# Reading a minibinder's interface with a bacterial GTP-binding protein

A phenylalanine on a loop of the target, a bacterial GTP-binding protein or possibly one domain of it, offers its ring to a helical minibinder of 94 residues. Every structure and binding outcome described here is computed, not measured.

Target sequence: MFGESHDLAIEFPKYKEIIHDLKMNDRHFARLFDEHEEVDAQLNRIEQGIEAHADEFVESLKLRRLHLKDELYGLVKQATNQA

Starting binder: ESEMARHLRAAKSGDSKEAKNFIRFLIEEFKDEPEAVEILKKILNAKGLSYRELLRRLIEFFEFMAKKYSLDEIFGGDEVALELFIRFIFYAQL

Computed backbone of the complex, before any changes:
Amino acid sequence: MFGESHDLAIEFPKYKEIIHDLKMNDRHFARLFDEHEEVDAQLNRIEQGIEAHADEFVESLKLRRLHLKDELYGLVKQATNQA
Amino acid sequence: ESEMARHLRAAKSGDSKEAKNFIRFLIEEFKDEPEAVEILKKILNAKGLSYRELLRRLIEFFEFMAKKYSLDEIFGGDEVALELFIRFIFYAQL
């Protein structure tokens, strides 16, 4: 269960392995991950000054990215609990 | 909710200003640890760091602190802050 291990060295490798496995084996996770990557890449370009958009649009992208991260986290948490 | 938990929640929002506010909080929290303060000040004073880079360097800071202290010691036994930190490190790795 998340939060039962308090060792950072254990937590980092565990997440990377689970994310990799879900990307390869779970179409729902892969779709959300790809959307997260697209939104994150656009926000990085906006932050670098390469793209310009209205403030409201940028804020909506930040909210979408946070939502996607929350969904991805929930799926990873479920996978660790099912092991 | 502790100040640590509030800052962790704000810093995951995607706002570089909130990530920097968290760094300023950590400098004060760990003011008696000169090496910790040095690392955090280097992050805060670096030019041109993106939000993603700020989070990554914050995670590196916590990895440094974790060599000396358990996560429970770092977060003062605050289980809410610890859970928010676990989510925070996940968000930083995406």
């Amino acid at each position: 269960m998340f939060g039962e291990s308090h060792d950072l060295a254990i937590e980092f490798p565990k997440y990377k392995e689970i994310i990799h496995d879900l990307k390869m084996n779970d179409r729902h996770f892969a779709r959300l991950f790809d959307e997260h990557e697209e939104v994150d890449a656009q926000l990085n370009r906006i932050e670098q000054g390469i793209e310009a958009h209205a403030d409201e649009f940028v804020e909506s992208l930040k909210l979408r990215r946070l939502h996607l991260k929350d969904e991805l986290y929930g799926l990873v948490k479920q996978a660790t609990n099912q092991a | 909710e502790s100040e640590m938990a509030r800052h962790l929640r704000a810093a995951k929002s995607g706002d570089s200003k909130e990530a920097k506010n968290f760094i300023r909080f950590l400098i004060e929290e760990f003011k008696d640890e000169p090496e910790a303060v040095e690392i955090l000040k280097k992050i805060l004073n670096a030019k041109g760091l993106s939000y993603r880079e700020l989070l990554r360097r914050l995670i590196e800071f916590f990895e440094f602190m974790a060599k000396k202290y358990s996560l429970d010691e770092i977060f003062g036994g605050d289980e809410v802050a610890l859970e928010l930190f676990i989510r925070f490190i996940f968000y930083a790795q995406l």

That ring is target Phe12. Nearby, the binder's sixth helix lies against target Tyr15, Leu72 and Tyr73, while binder Ser16 and Arg52 meet the acidic target residues Glu47 and Asp40. Below, residues belong to the binder unless assigned to the target.

## Tyrosine 91 to leucine

What happens when helix 6 trades this aromatic ring for leucine? The variant ranks far worse than the start. Tyr91 lies against target Leu66, Lys69 and Tyr73 and hydrogen-bonds to target Asp70. With leucine, no reliable binding arrangement emerges, perhaps because this partly polar surface needs both ring and hydroxyl. Tyrosine stays.

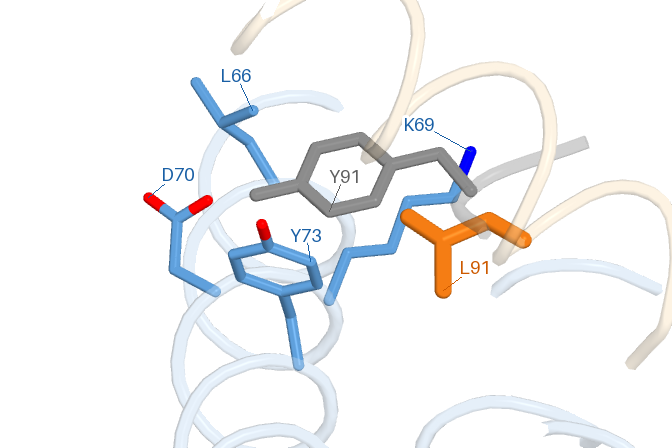
Tyrosine 91 to leucine beside target Leu66, Lys69, Asp70 and Tyr73, with the old side chain gray, the new one orange and the target blue. The close-ups each come from a single predicted structure, whose polar contacts are dashed; the description keeps to bonds found in a majority of the models.

## Glutamate 63 to serine, aspartate 72 to asparagine

Does removing these negative charges from helices 4 and 5 matter? The ranking hardly moves. Glu63 rests on target Leu8 and Phe12, which the shorter serine only grazes, and position 72 makes no lasting contact either way. That packing seems dispensable here, and the starting design is kept.

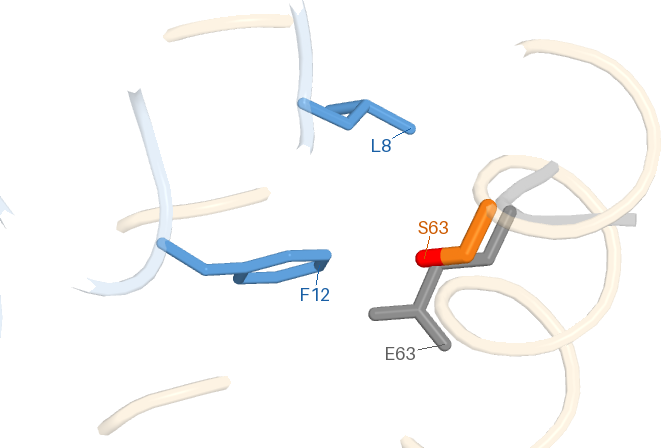
Glutamate 63 to serine beside target Leu8 and Phe12.

## Leucine 71 to phenylalanine, isoleucine 86 to valine

What if one hydrophobic side chain grows while another shrinks? The pair underperforms in silico and is dropped. Leu71 in helix 5 touches target His6 and Leu8, and Ile86 in helix 6 meets target Tyr15. The variant cannot be placed with confidence, and either change could be responsible.

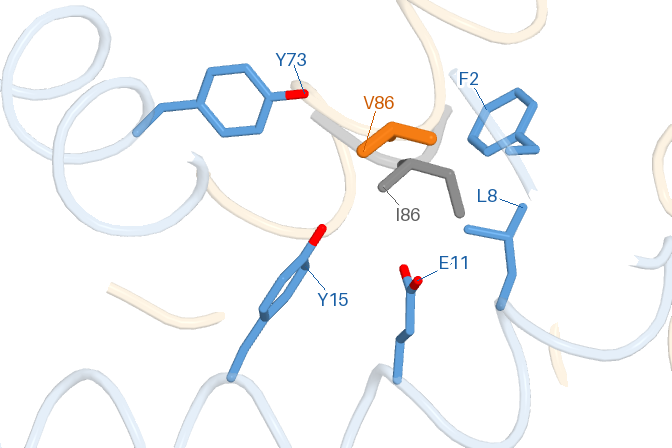
Isoleucine 86 to valine near target Leu8, Tyr15 and Tyr73.

## Serine 13 to glutamate

How does a longer, acidic side chain fare in helix 1? It is predicted to bind far more tightly, giving the best design so far. Serine only brushes target Lys62 and Leu66, whereas glutamate settles against that leucine, and nearby Asp15 gains a salt bridge to the lysine. Greater reach and negative charge may both suit this basic stretch of the target.

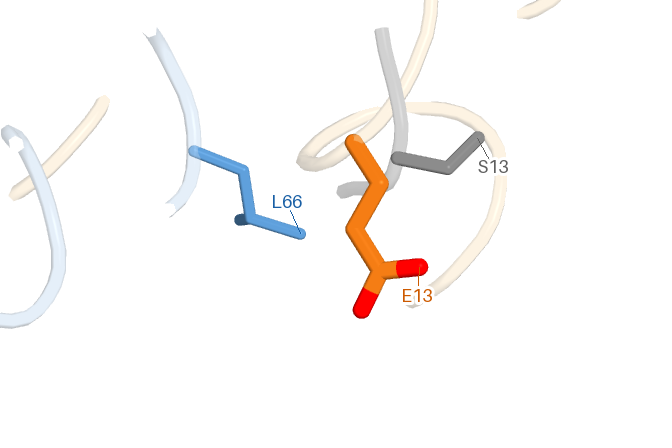
Serine 13 to glutamate beside target Leu66.

## Phenylalanine 62 to leucine

What follows when helix 4 gives up this ring? The change is strongly disfavored by the calculation, so Phe62 remains. Neither residue steadily touches the target, although Tyr91 loses contact with target Leu66. The contacts explain little, but the ring may support the binder's own fold.

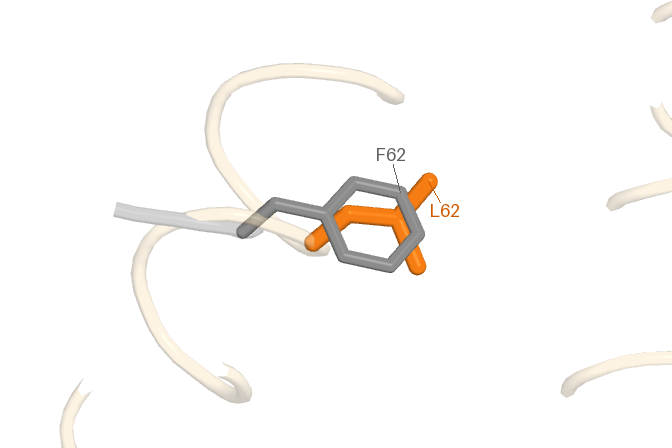
Phenylalanine 62 to leucine, with no target residue near enough to draw.

## Glycine 14 to aspartate

What does another acid in helix 1 do? It ranks worse, and glycine is retained. Aspartate replaces glycine's backbone hydrogen bond to target Arg65 with a salt bridge, but Glu13 and Asp15 lose their packing against target Leu66 and Lys62. The new charge pair apparently comes at its neighbors' expense.

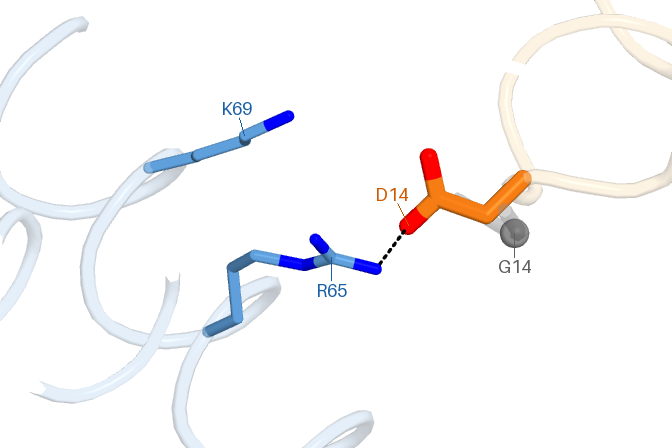
Glycine 14 to aspartate near target Arg65 and Lys69.

## Isoleucine 89 to lysine

How does helix 6 respond to a positive charge here? Lysine is predicted to destabilize the complex greatly and is set aside. Isoleucine sits against target Tyr15, while the variant finds no dependable placement. Burying a charge beside that ring is probably costly.

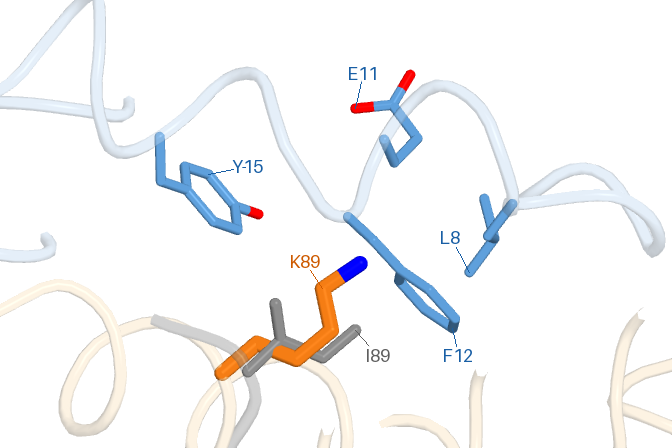
Isoleucine 89 to lysine, overlaid on the earlier design's pose, near target Leu8, Glu11, Phe12 and Tyr15.

## Serine 16 to asparagine

Are these polar residues interchangeable in helix 2? Asparagine is predicted to bind more weakly, so serine stays. Ser16 hydrogen-bonds to target Glu47 through both backbone and side chain, whereas asparagine merely leans on it. The short hydroxyl likely fits the carboxylate's geometry better.

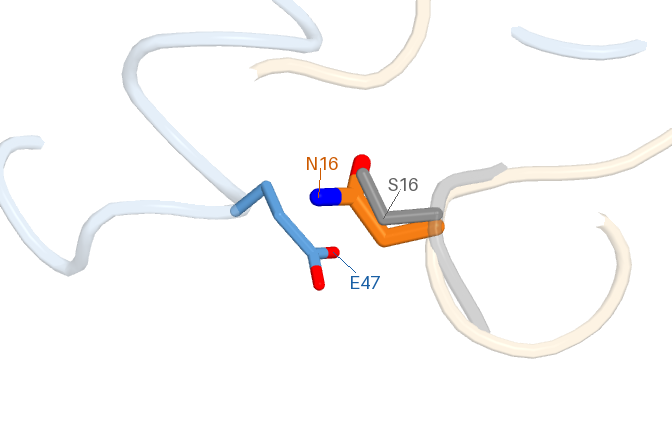
Serine 16 to asparagine beside target Glu47.

## Glutamate 13 to alanine, leucine 55 to tyrosine

What comes of trimming a side chain in helix 1 and enlarging one in helix 4? The variant underperforms by a wide margin in silico. Alanine only skims target Leu66, Asp15 stops packing against target Lys62, and Tyr55 lacks leucine's faint contact with target Lys69. A loosened helix 1 is plausible, but the effects cannot be separated. Neither change is kept.

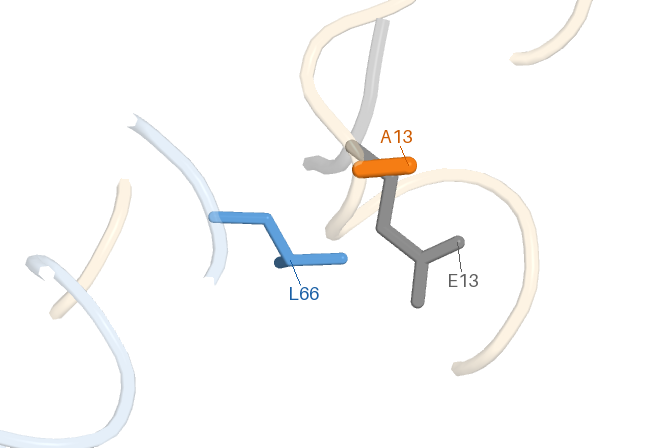
Glutamate 13 to alanine beside target Leu66.

## Glutamate 13 to tryptophan, valine 80 to tryptophan

And if helices 1 and 6 each receive a large ring? This combination ranks far worse and is discarded. Trp13 covers target Leu63 and Leu66, while position 80 still has no steady partner. Asp15's packing on target Lys62 and Ser16's backbone bond to target Glu47 disappear, suggesting that added hydrophobic contact does not make up for them.

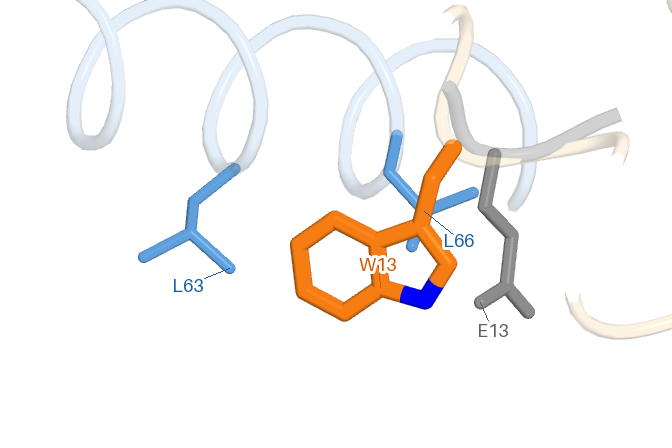
Glutamate 13 to tryptophan beside target Leu63 and Leu66.

## Lysine 12 to methionine, serine 50 to tyrosine

What about removing a charge from helix 1 and adding a ring to a loop? The pair outperforms the best design so far in silico, and both changes carry forward. Ser50 hardly reaches target Asn44, but tyrosine lies against target Glu47 and Gln48. Met12 still grazes target Leu66 and no longer approaches target Lys69. New packing, reduced repulsion between lysines, or both could contribute.

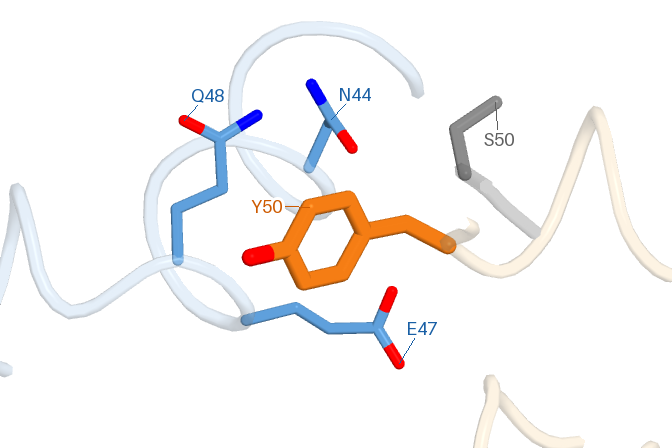
Serine 50 to tyrosine near target Asn44, Glu47 and Gln48.

## Lysine 17 to glutamate, leucine 55 to isoleucine

How does a charge reversal in helix 2 combine with altered branching in helix 4? Together they are disfavored by the calculation and left behind. Lys17's slight contact with target Glu47 vanishes, as does Leu55's with target Lys69. Repulsion between the glutamates is possible, though such marginal contacts settle little.

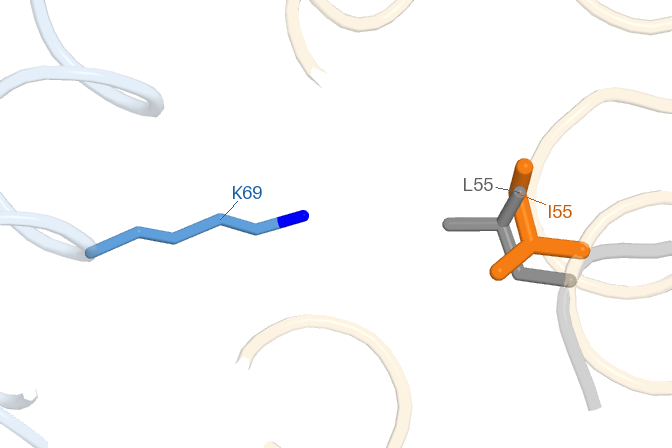
Leucine 55 to isoleucine near target Lys69.

## Leucine 94 to threonine

What if the binder's terminal residue becomes smaller and polar? The change is predicted to destabilize the complex. Leucine nestles among target Phe33, His36, Lys69 and Leu72, while threonine keeps only the phenylalanine packing and hydrogen-bonds to the lysine. That bond seems a poor exchange for filling a largely hydrophobic pocket, and leucine remains.

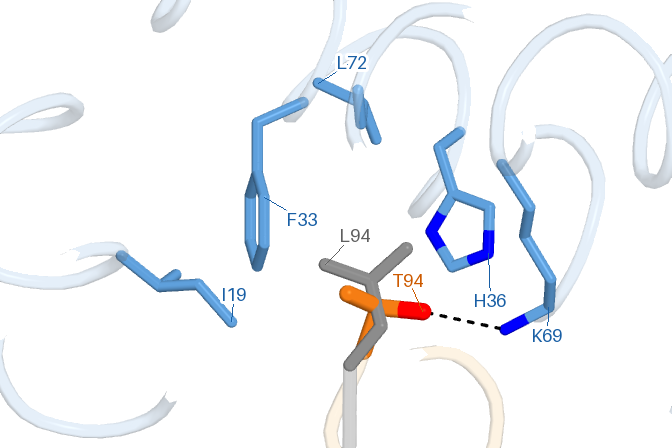
Leucine 94 to threonine among target Ile19, Phe33, His36, Lys69 and Leu72.

## Glutamate 63 to leucine, isoleucine 86 to leucine

Do leucines in helices 4 and 6 shift the balance? The calculation has no clear preference, and neither is adopted. Leu63 keeps glutamate's contact with target Phe12 and adds target Leu8, while Leu86 firms up a weak contact with target His6. Leu71 lets go of target Leu8, however, so packing may simply be redistributed.

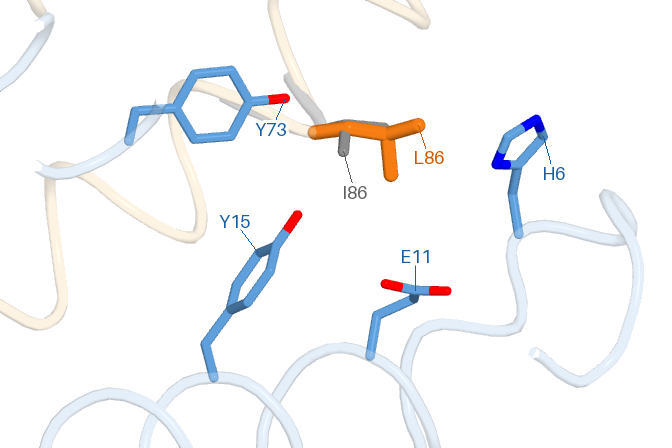
Isoleucine 86 to leucine near target His6, Glu11, Tyr15 and Tyr73.

## Isoleucine 59 to leucine, phenylalanine 90 to valine

What results from reshaping a side chain in helix 4 and shrinking one in helix 6? The variant ranks better and becomes the best design so far. Position 59 touches target Phe12 before and after. Val90 keeps target Tyr15, Tyr73 and Val76 but gives up target Leu72 and Ile19, the latter now met by Leu94. This trial alone cannot show which change helps.

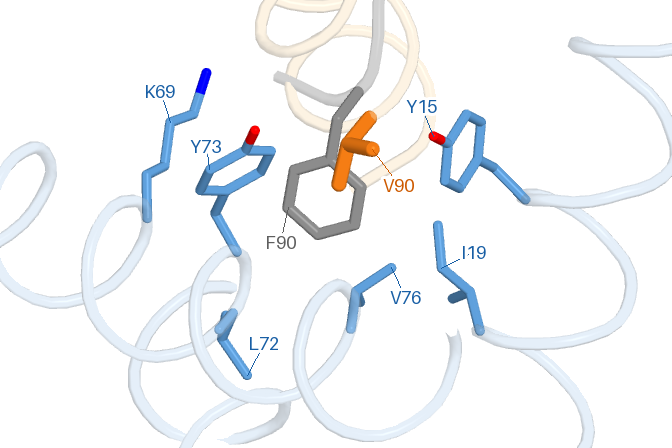
Phenylalanine 90 to valine among target Tyr15, Ile19, Leu72, Tyr73 and Val76.

## Alanine 19 to valine, tyrosine 50 to serine

What happens if helix 2 gains bulk while the loop returns to serine? Predicted binding is about the same, so Ala19 and Tyr50 stay. Position 19 has no steady target contact in either form, and Ser50 trades packing against target Glu47 and Gln48 for a brush with target Asn44. Tyr50 therefore looks optional, unless valine masks its loss.

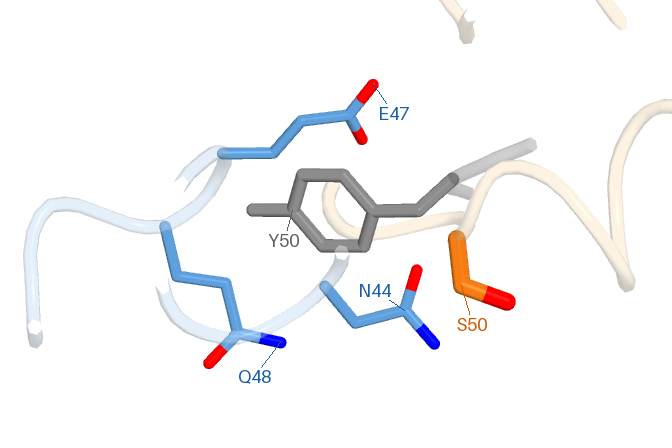
Tyrosine 50 to serine near target Asn44, Glu47 and Gln48.

## Glutamate 13 to methionine, tyrosine 51 to aspartate

How does the binder fare when helix 1 loses an acid and helix 4 gains one? It is predicted to bind far more weakly, and both changes are dropped. Methionine scarcely reaches target Leu66. Asp51 keeps tyrosine's contact with target Arg65 and adds a salt bridge, but sits close to target Asp40 and Glu47. Repulsion there, the loss of Glu13, or both may be responsible.

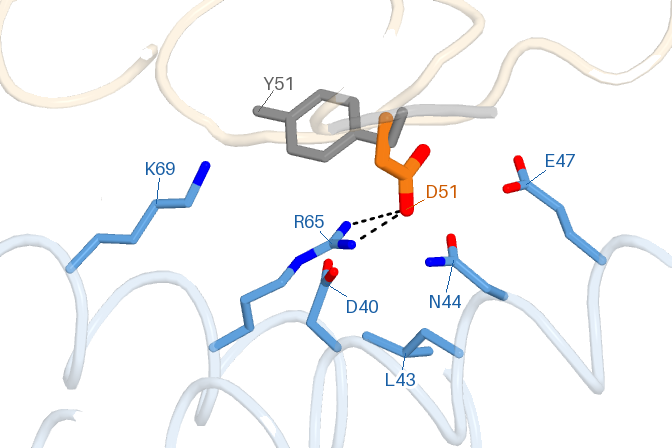
Tyrosine 51 to aspartate near target Asp40, Glu47 and Arg65.

## Valine 90 to phenylalanine

With Leu59 in place, which side chain does helix 6 prefer here? Phenylalanine is favored by the calculation and is kept. It regains target Ile19 and Leu72, probably filling the pocket more fully, while Phe62 and Ala66 come to rest on target Phe12. Only Leu59 now separates this design from the lower-ranked one that first carries Met12 and Tyr50. The gain from changing positions 59 and 90 together thus points to leucine, with valine a passenger.

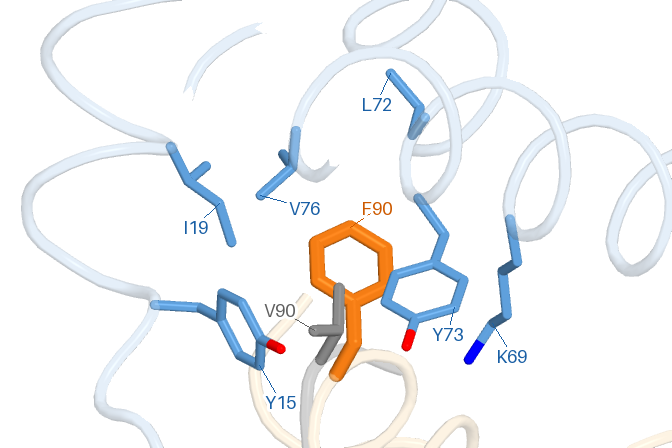
Valine 90 to phenylalanine among target Tyr15, Ile19, Leu72, Tyr73 and Val76.

## Lysine 12 to methionine, serine 13 to glutamate, serine 50 to tyrosine and isoleucine 59 to leucine together

The best design overall carries these changes and ranks far better than the start, with a confidently predicted interface.

Final binder: ESEMARHLRAAMEGDSKEAKNFIRFLIEEFKDEPEAVEILKKILNAKGLYYRELLRRLLEFFEFMAKKYSLDEIFGGDEVALELFIRFIFYAQL

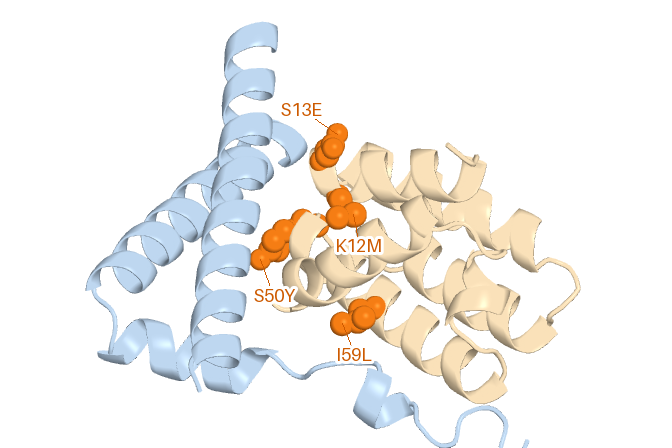
The final complex, with the target pale blue, the binder pale orange and side chains that differ from the start as orange spheres.

What, then, does this target want? The predictions favor a hydrophobic center, with phenylalanine at binder position 90 and leucine at 94 filling the space around target Leu72, and tyrosine at 91 reaching target Asp70. Around target Phe12, they favor leucine at 59, phenylalanine at 62 and nonpolar isoleucine at 89, while position 63 appears tolerant. At the polar edge, they favor glutamate at 13 against target Leu66, glycine at 14 bonding through its backbone to target Arg65, and a small serine at 16 for target Glu47.

The predictions disfavor lysine at 89, threonine at 94 and leucine in place of the rings at 62 or 91. They also caution against adding a salt bridge that disturbs neighboring contacts or puts an acid beside target Asp40 and Glu47.